The target is the protein-export protein SecB from Pseudomonadota.

Target sequence: MEEKNKENSKYQIIANYVKDLSFEIPSPDCFVDAAQNLGKYETKVDISNKPLKNGMLELNCKLIFEAPKEVQNRIHAEACLAVIFKITDTELKAEEVKRIILAEIPDLYAKKLTDLITELFQKSGFKEFKFKKEIKFKELYEQQSASLTQKH

Starting nanobody, numbered sequentially rather than by an antibody scheme: QVQLQESGGGLVQAGGSLRLSCTTSGFGSHMFGVSWFRQAPGEEREFVGAIEVILGNTYYADSVKGRFTISRDNAKNTFYLQMNSLKTEDTAVYYCAAVSLFARDIRDAEYWGQGTQVTVSS

Predicted starting complex, target first:
């Protein structure tokens, strides 16, 4: 098999959807504090995989954006995308399967995750809010961690 | 939380067969596979084999390849280690362990059972 065609022969994405979306500003103090402290906020990611019927798999790609514990009045923002897919190459080795789940598929949806959170902040009065860095799940995978903390 | 419990250990004559079961509960979506290890008295724990739960691929240590088979009940949280052509050097406590999706290697188990004794007599 030619290297150029491996991606199309390894897995098939069937669907994706927003599985969960949470954005909480519990008080005016949380809003005011965030206006001055967004630079302290951290990005955390988590990836999980759940088997479904008929050989399909549900990949859950979650992004959590919130202040560290020492910030008392904070905003909580969380988005989870579900990606329904199927592994089509049954001869893949364990490392290749893990790379698909932890890096290849999540990287296809990294921008969608950050865009969801960005839109929530902008509609809530943080019109200039944006993430400083693109999330690159391949880099997280190579560091051998699926849950990472990134500063905003 | 993931819990694992081995069963099926016992005494068997050399050349015989034995099937171990690993019953699991609380499997989270962060589990990638189940690995079997063994430990003889005074020795380091040794990898025996594993199965990953995405495609069902199996992996074996050279010392057991061709004699041991790992399988999974399709509808259930039960994994099996079928041990054939047993030798006295296979005498050990056998453990099953869960391997995280985030582990570097299928040998990097996170959750362990309590173990079951297998004794192979000559």
């Amino acid at each position: 098999m030619e290297e150029k065609n491996k991606e199309n022969s390894k897995y098939q994405i069937i669907a994706n959807y927003v599985k969960d979306l949470s954005f909480e500003i519990p008080s005016p103090d949380c809003f005011v504090d965030a206006a001055q402290n967004l630079g302290k906020y951290e990005t955390k990611v988590d990836i999980s995989n759940k088997p479904l019927k008929n050989g399909m798999l549900e990949l859950n790609c979650k992004l959590i954006f919130e202040a560290p514990k020492e910030v008392q009045n904070r905003i909580h923002a969380e988005a989870c995308l579900a990606v329904i897919f199927k592994i089509t190459d049954t001869e893949l080795k364990a490392e290749e399967v893990k790379r698909i789940i932890l890096a290849e598929i999540p990287d296809l949806y990294a921008k969608k995750l950050t865009d969801l959170i960005t839109e929530l902040f902008q509609k809530s009065g943080f019109k200039e809010f944006k993430f400083k860095k693109e999330i690159k799940f391949k880099e997280l995978y190579e560091q051998q961690s699926a849950s990472l903390t990134q500063k905003h | 939380q993931v819990q694992l419990q081995e069963s099926g250990g016992g005494l068997v004559q050399a050349g015989g067969s034995l099937r171990l079961s690993c019953t699991t509960s609380g499997f989270g979506s962060h589990m990638f596979g189940v690995s079997w290890f063994r430990q003889a008295p005074g020795e380091e724990r040794e990898f025996v084999g594993a199965i990953e739960v995405i495609l069902g691929n199996t992996y074996y240590a050279d010392s057991v390849k061709g004699r041991f088979t790992i399988s999974r009940d399709n509808a259930k949280n039960t994994f099996y280690l079928q041990m054939n052509s047993l030798k006295t050097e296979d005498t050990a406590v056998y453990y099953c362990a869960a391997v995280s999706l985030f582990a570097r290697d299928i040998r990097d188990a996170e959750y362990w059972g309590q173990g079951t004794q297998v004794t192979v007599s000559s």

All structures and binding effects described here, however plausible, are computed and have not been measured.

The first mutant carries H30Y in CDR1, where H30 hydrogen-bonds to target D46 and rests against D46 and S48. Per the model, H30Y probably impairs recognition of SecB severely. No reliable pose emerges, and the larger tyrosine may fit poorly against this polar stretch of strand. The starting design remains the parent, the best design so far and the basis for each comparison.

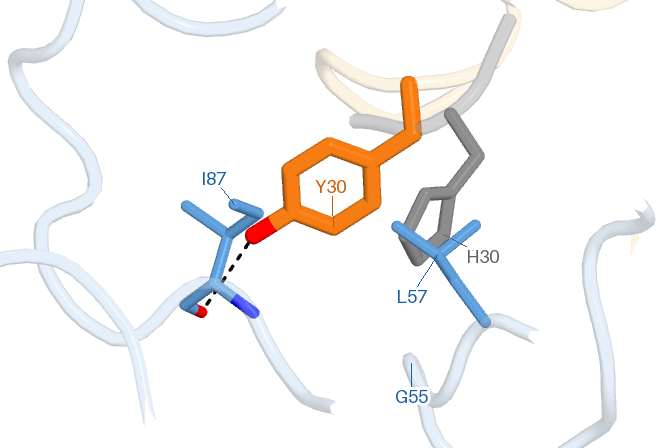
H30Y near target G55, L57 and I87 (blue), with the parent overlaid on the mutant pose, the old side chain gray and the new one orange. Only one of the repeated predictions is pictured each time, with dashes for its possible hydrogen bonds; the description keeps to bonds found in a majority of the models.

Y59W replaces a CDR2 tyrosine that hydrogen-bonds to the backbone of target A94. Following this substitution, the complex is predicted to be less stable, and Y59 stays. The mutant cannot be placed with confidence, but the bulkier indole may be hard to accommodate beside the target helix.

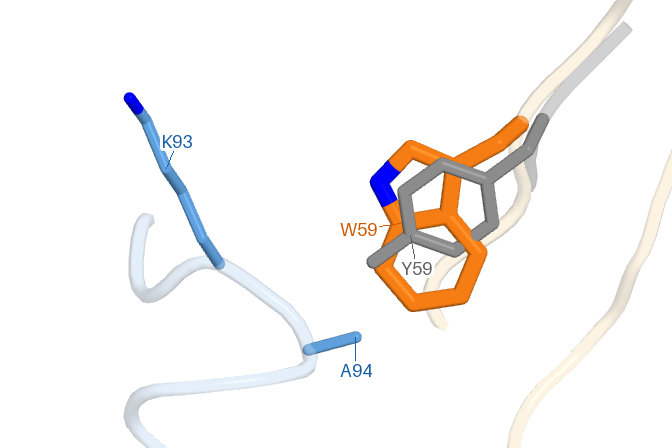
Y59W with target K93 and A94.

L55N alters a CDR2 leucine that lies against target I87, T90 and V97. The change seems to hurt predicted binding badly and is dropped. Its binding geometry is uncertain, though a polar amide is probably a poor partner for this largely nonpolar patch.

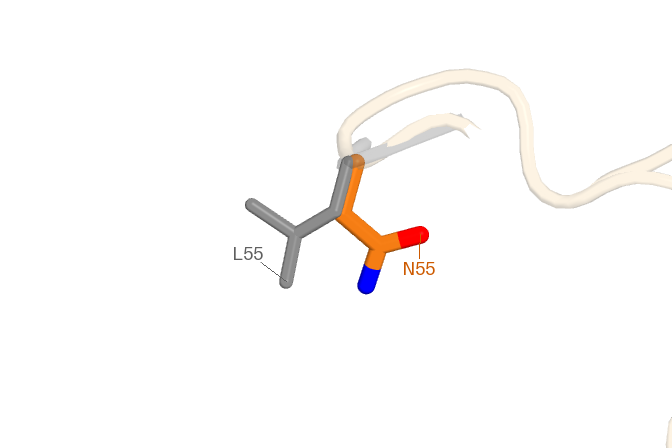
L55N with the parent overlaid on the mutant pose and no target residue near enough to draw.

S29N changes a CDR1 serine that touches target S48 and N49 and shares a backbone-to-backbone hydrogen bond with N49. Per the model, it probably leaves recognition intact, and the parent is retained. The asparagine keeps that bond and contacts target N49 and K50, while binder F102 loses contact with target I47. A main-chain interaction plausibly depends little on the side chain.

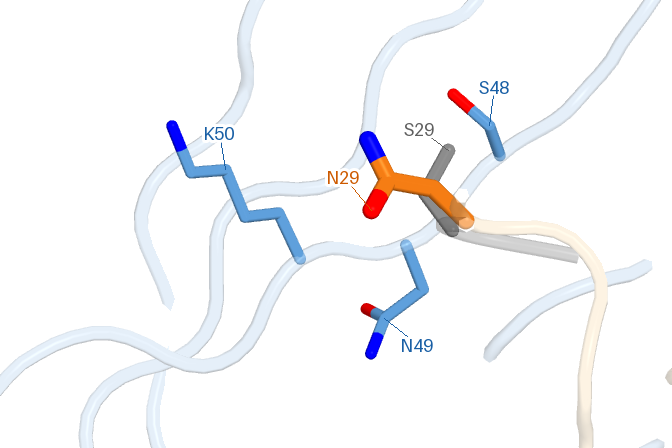
S29N with target S48, N49 and K50.

L55Q returns to the leucine that meets target I87, T90 and V97. Following this substitution, the modelled complex is far less stable, so L55 stays. No dependable pose results. Glutamine's extra reach over asparagine brings no rescue, which suggests that polarity is the problem.

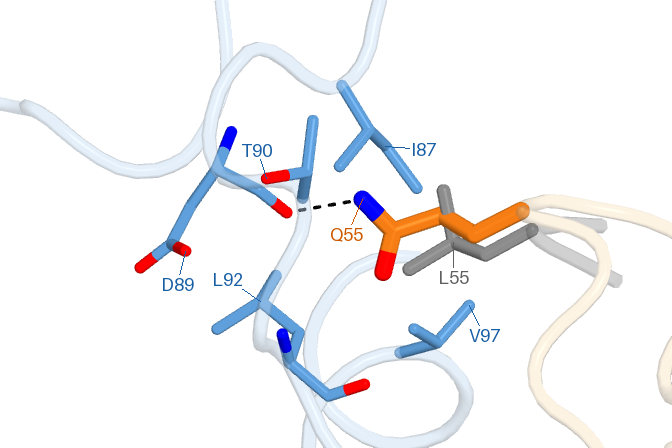
L55Q with target I87, D89, T90, L92 and V97.

F102R replaces a CDR3 phenylalanine that sits against target I47, L102 and A146. The change seems to help predicted binding, and this mutant becomes the parent. R102 trades those contacts for a hydrogen bond to the backbone of target V45, while binder N57 loses its bond to the backbone of target L92. A flexible, positive side chain may suit the surroundings of the target's acidic D46.

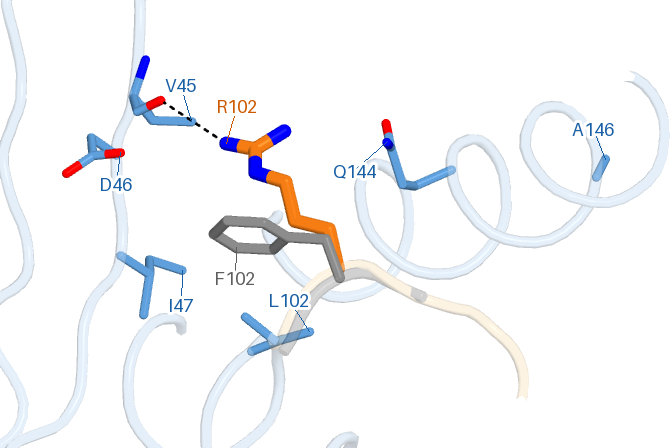
F102R with target V45, D46, I47, L102, Q144 and A146.

F32Y adds a hydroxyl to the CDR1 ring that contacts target A94 and K98. Per the model, it probably weakens recognition sharply, and F32 is kept. The tyrosine's contacts cannot be assigned reliably. The helix face may offer the hydroxyl neither room nor a bonding partner.

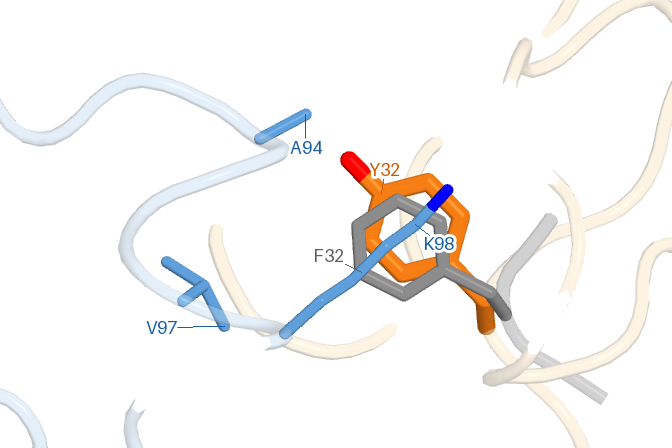
F32Y with target A94, V97 and K98.

L55D introduces an acid at the CDR2 leucine, which in the current parent contacts target I87. Following L55D, the complex is predicted to be much less stable, and the parent stands. The pose is again unresolved. Burying a charge against a nonpolar surface is likely to be costly.

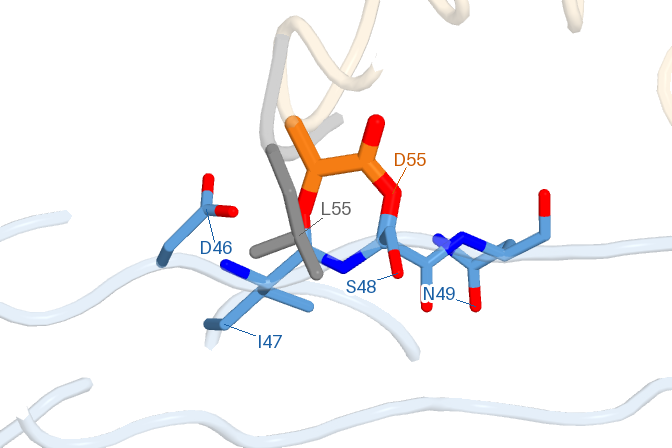
L55D with target D46, I47, S48 and N49, the parent overlaid on the mutant pose.

Y59R replaces a tyrosine that now only grazes target K93 and A94. The change seems to do almost nothing to predicted binding and is not carried forward. R59 makes no persistent contact, while binder N57 gains a hydrogen bond to the backbone of target T90. The tyrosine apparently contributes little in this parent.

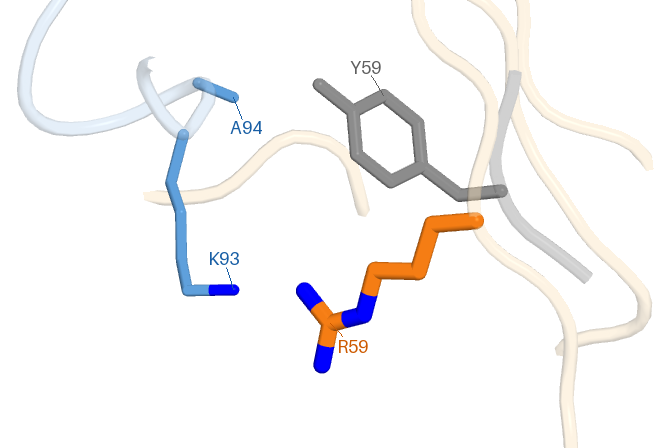
Y59R with target K93 and A94.

R102W exchanges the CDR3 arginine that hydrogen-bonds to the backbone of target V45. Per the model, it probably impairs recognition, so R102 remains. The tryptophan contacts target I47, L102, S145 and A146 and bonds to the A146 backbone, and binder N57 regains its bond to the backbone of target L92. These added contacts do not explain the result, although both aromatic residues trail arginine, consistent with a preference for charge or flexibility.

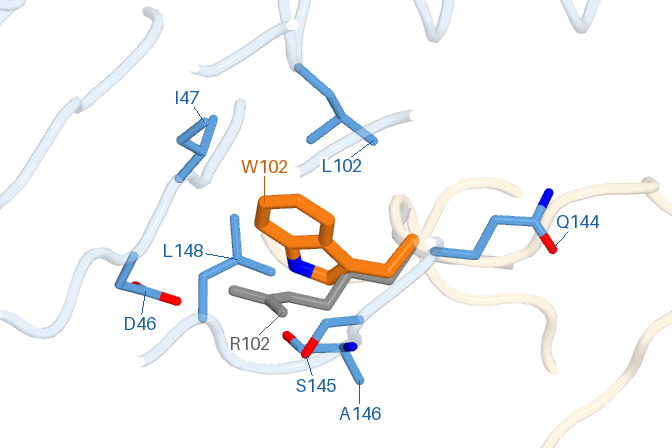
R102W with target D46, I47, L102, Q144, S145, A146 and L148.

H30I puts a branched aliphatic residue in place of the histidine that bonds to target D46 and touches S48. Following H30I, the computed complex is far less stable, and H30 is retained. No trustworthy pose is found. Isoleucine's side chain cannot hydrogen-bond, and together with H30Y this suggests that the site needs both histidine's shape and its polarity.

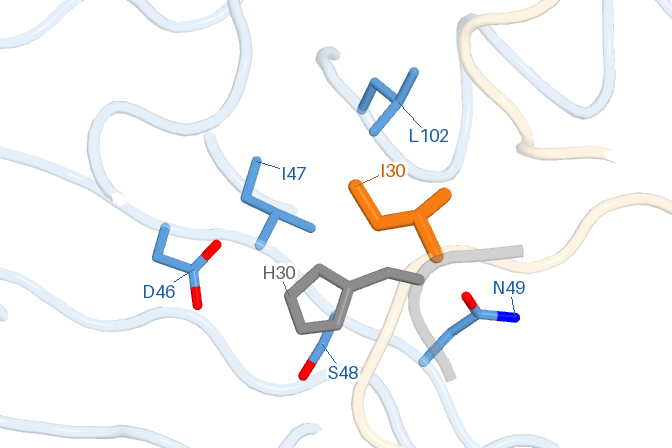
H30I with target D46, I47, S48, N49 and L102.

N57S shortens a CDR2 residue that only brushes target T90 and L92. The change seems to improve predicted binding, and it joins F102R in the parent. S57 touches the same residues just as lightly, so the contacts do not account for the gain.

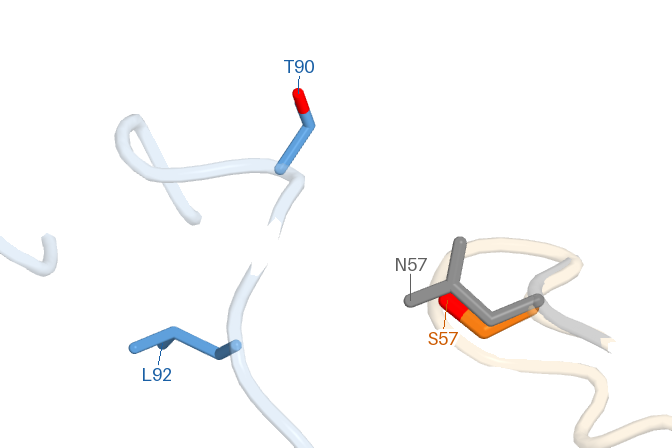
N57S with target T90 and L92.

L101T alters a CDR3 leucine nestled against target S48, I101 and L102. Per the model, it probably damages recognition heavily, and the leucine is kept. The mutant has no well-defined placement. Threonine is likely too short and polar to cover the target's aliphatic side chains.

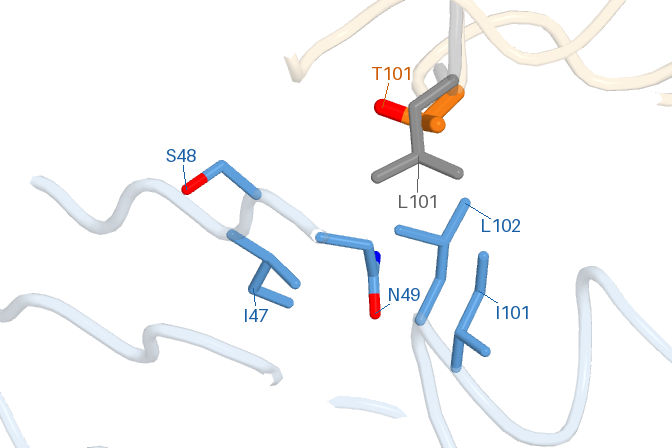
L101T with target I47, S48, N49, I101 and L102.

I106F enlarges a CDR3 residue that has no consistent contact with SecB. Following I106F, the complex is predicted to be more stable, and the substitution is added to the parent. F106 reaches target A94, which binder F32 also touches, so the ring plausibly extends the nonpolar contact on this helix.

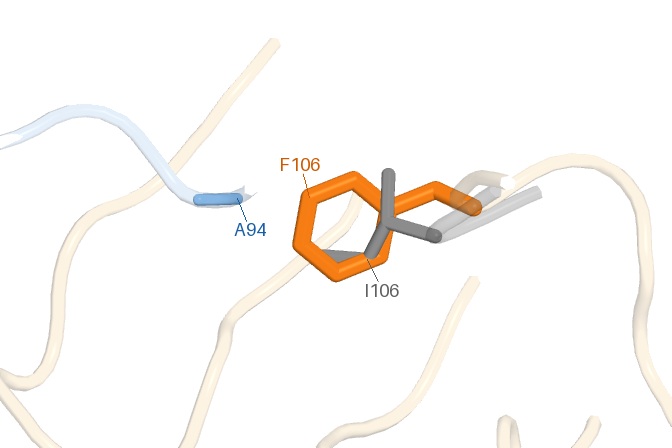
I106F with target A94.

F32D places an acid where the CDR1 ring meets target A94 and K98. The change seems to hurt predicted binding greatly and is not adopted. D32 contacts target K98 and forms a salt bridge with it, but loses A94. The backbones of binder S100 and L101 gain hydrogen bonds to target K98, and binder R102 gains one to target Q144. Meanwhile, binder L55 loses contact with target T90, and binder Y59 loses its bond to the target A94 backbone. The new polar interactions apparently cannot replace the fit of a nonpolar ring.

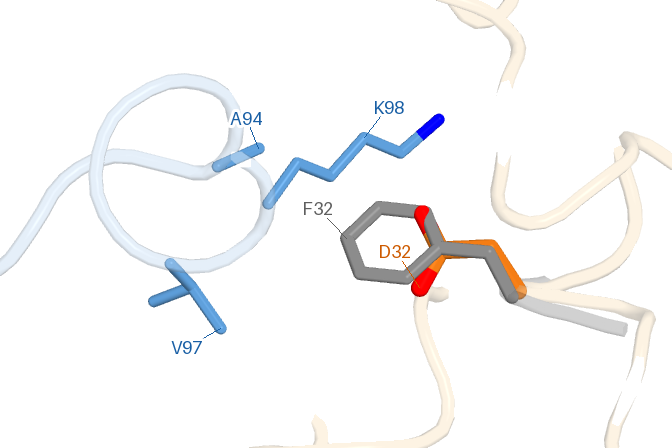
F32D with target A94, V97 and K98.

L55N is tested again in the current parent, where the leucine contacts target I87, T90 and V97. Per the model, it probably impairs recognition severely, leaving the parent unchanged. N55 gives up those contacts and hydrogen-bonds to the backbone of target D89, while binder S57 gains a bond to the backbone of target L92. The lost hydrophobic packing probably outweighs these bonds.

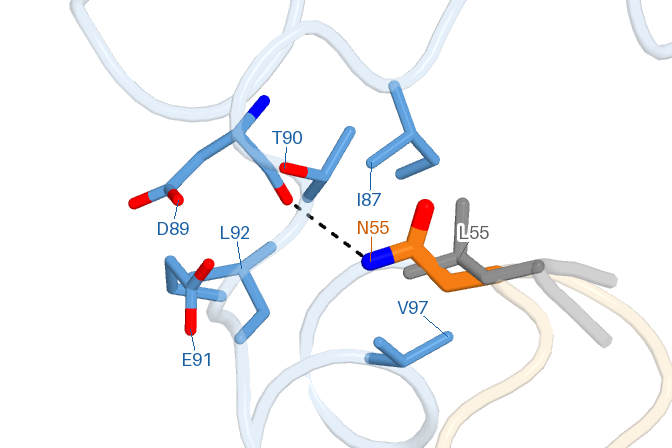
L55N with target I87, D89, T90, E91, L92 and V97.

The best design of the series combines F102R, N57S and I106F. It ranks far above the starting nanobody in predicted binding, and its interface is modelled with moderate confidence.

Final sequence: QVQLQESGGGLVQAGGSLRLSCTTSGFGSHMFGVSWFRQAPGEEREFVGAIEVILGSTYYADSVKGRFTISRDNAKNTFYLQMNSLKTEDTAVYYCAAVSLRARDFRDAEYWGQGTQVTVSS

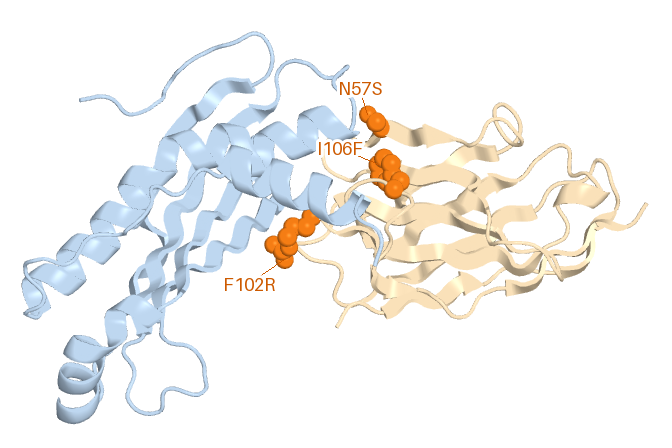
The final complex, with SecB pale blue, the nanobody pale orange and its substituted side chains S57, R102 and F106 as orange spheres.

The predictions favor a binder that covers SecB's nonpolar surface with hydrophobic side chains. Binder L55 lies on target I87, T90 and V97, binder L101 on target S48 and I101, and binder F32 on target A94 and K98, with F106 adding a ring at A94. Binder I54 contacts target L57, V97 and I101, although its importance is untested.

Around target D46, the predictions favor polar partners: histidine at binder position 30 for a hydrogen bond, and arginine at 102, which forms a salt bridge in the final model. The backbones of binder residues 29 and 103 bond to target N49 and K98, respectively. Binder position 29 accepts serine or asparagine, 59 accepts tyrosine or arginine, and 57 does better with serine than with asparagine.

The predictions disfavor polar or acidic residues at binder position 55, threonine at 101, tyrosine or aspartate at 32, tyrosine or isoleucine at 30, tryptophan at 59 and aromatic rings at 102. At positions 32 and 55, a new salt bridge or hydrogen bond is not expected to repay the loss of nonpolar packing.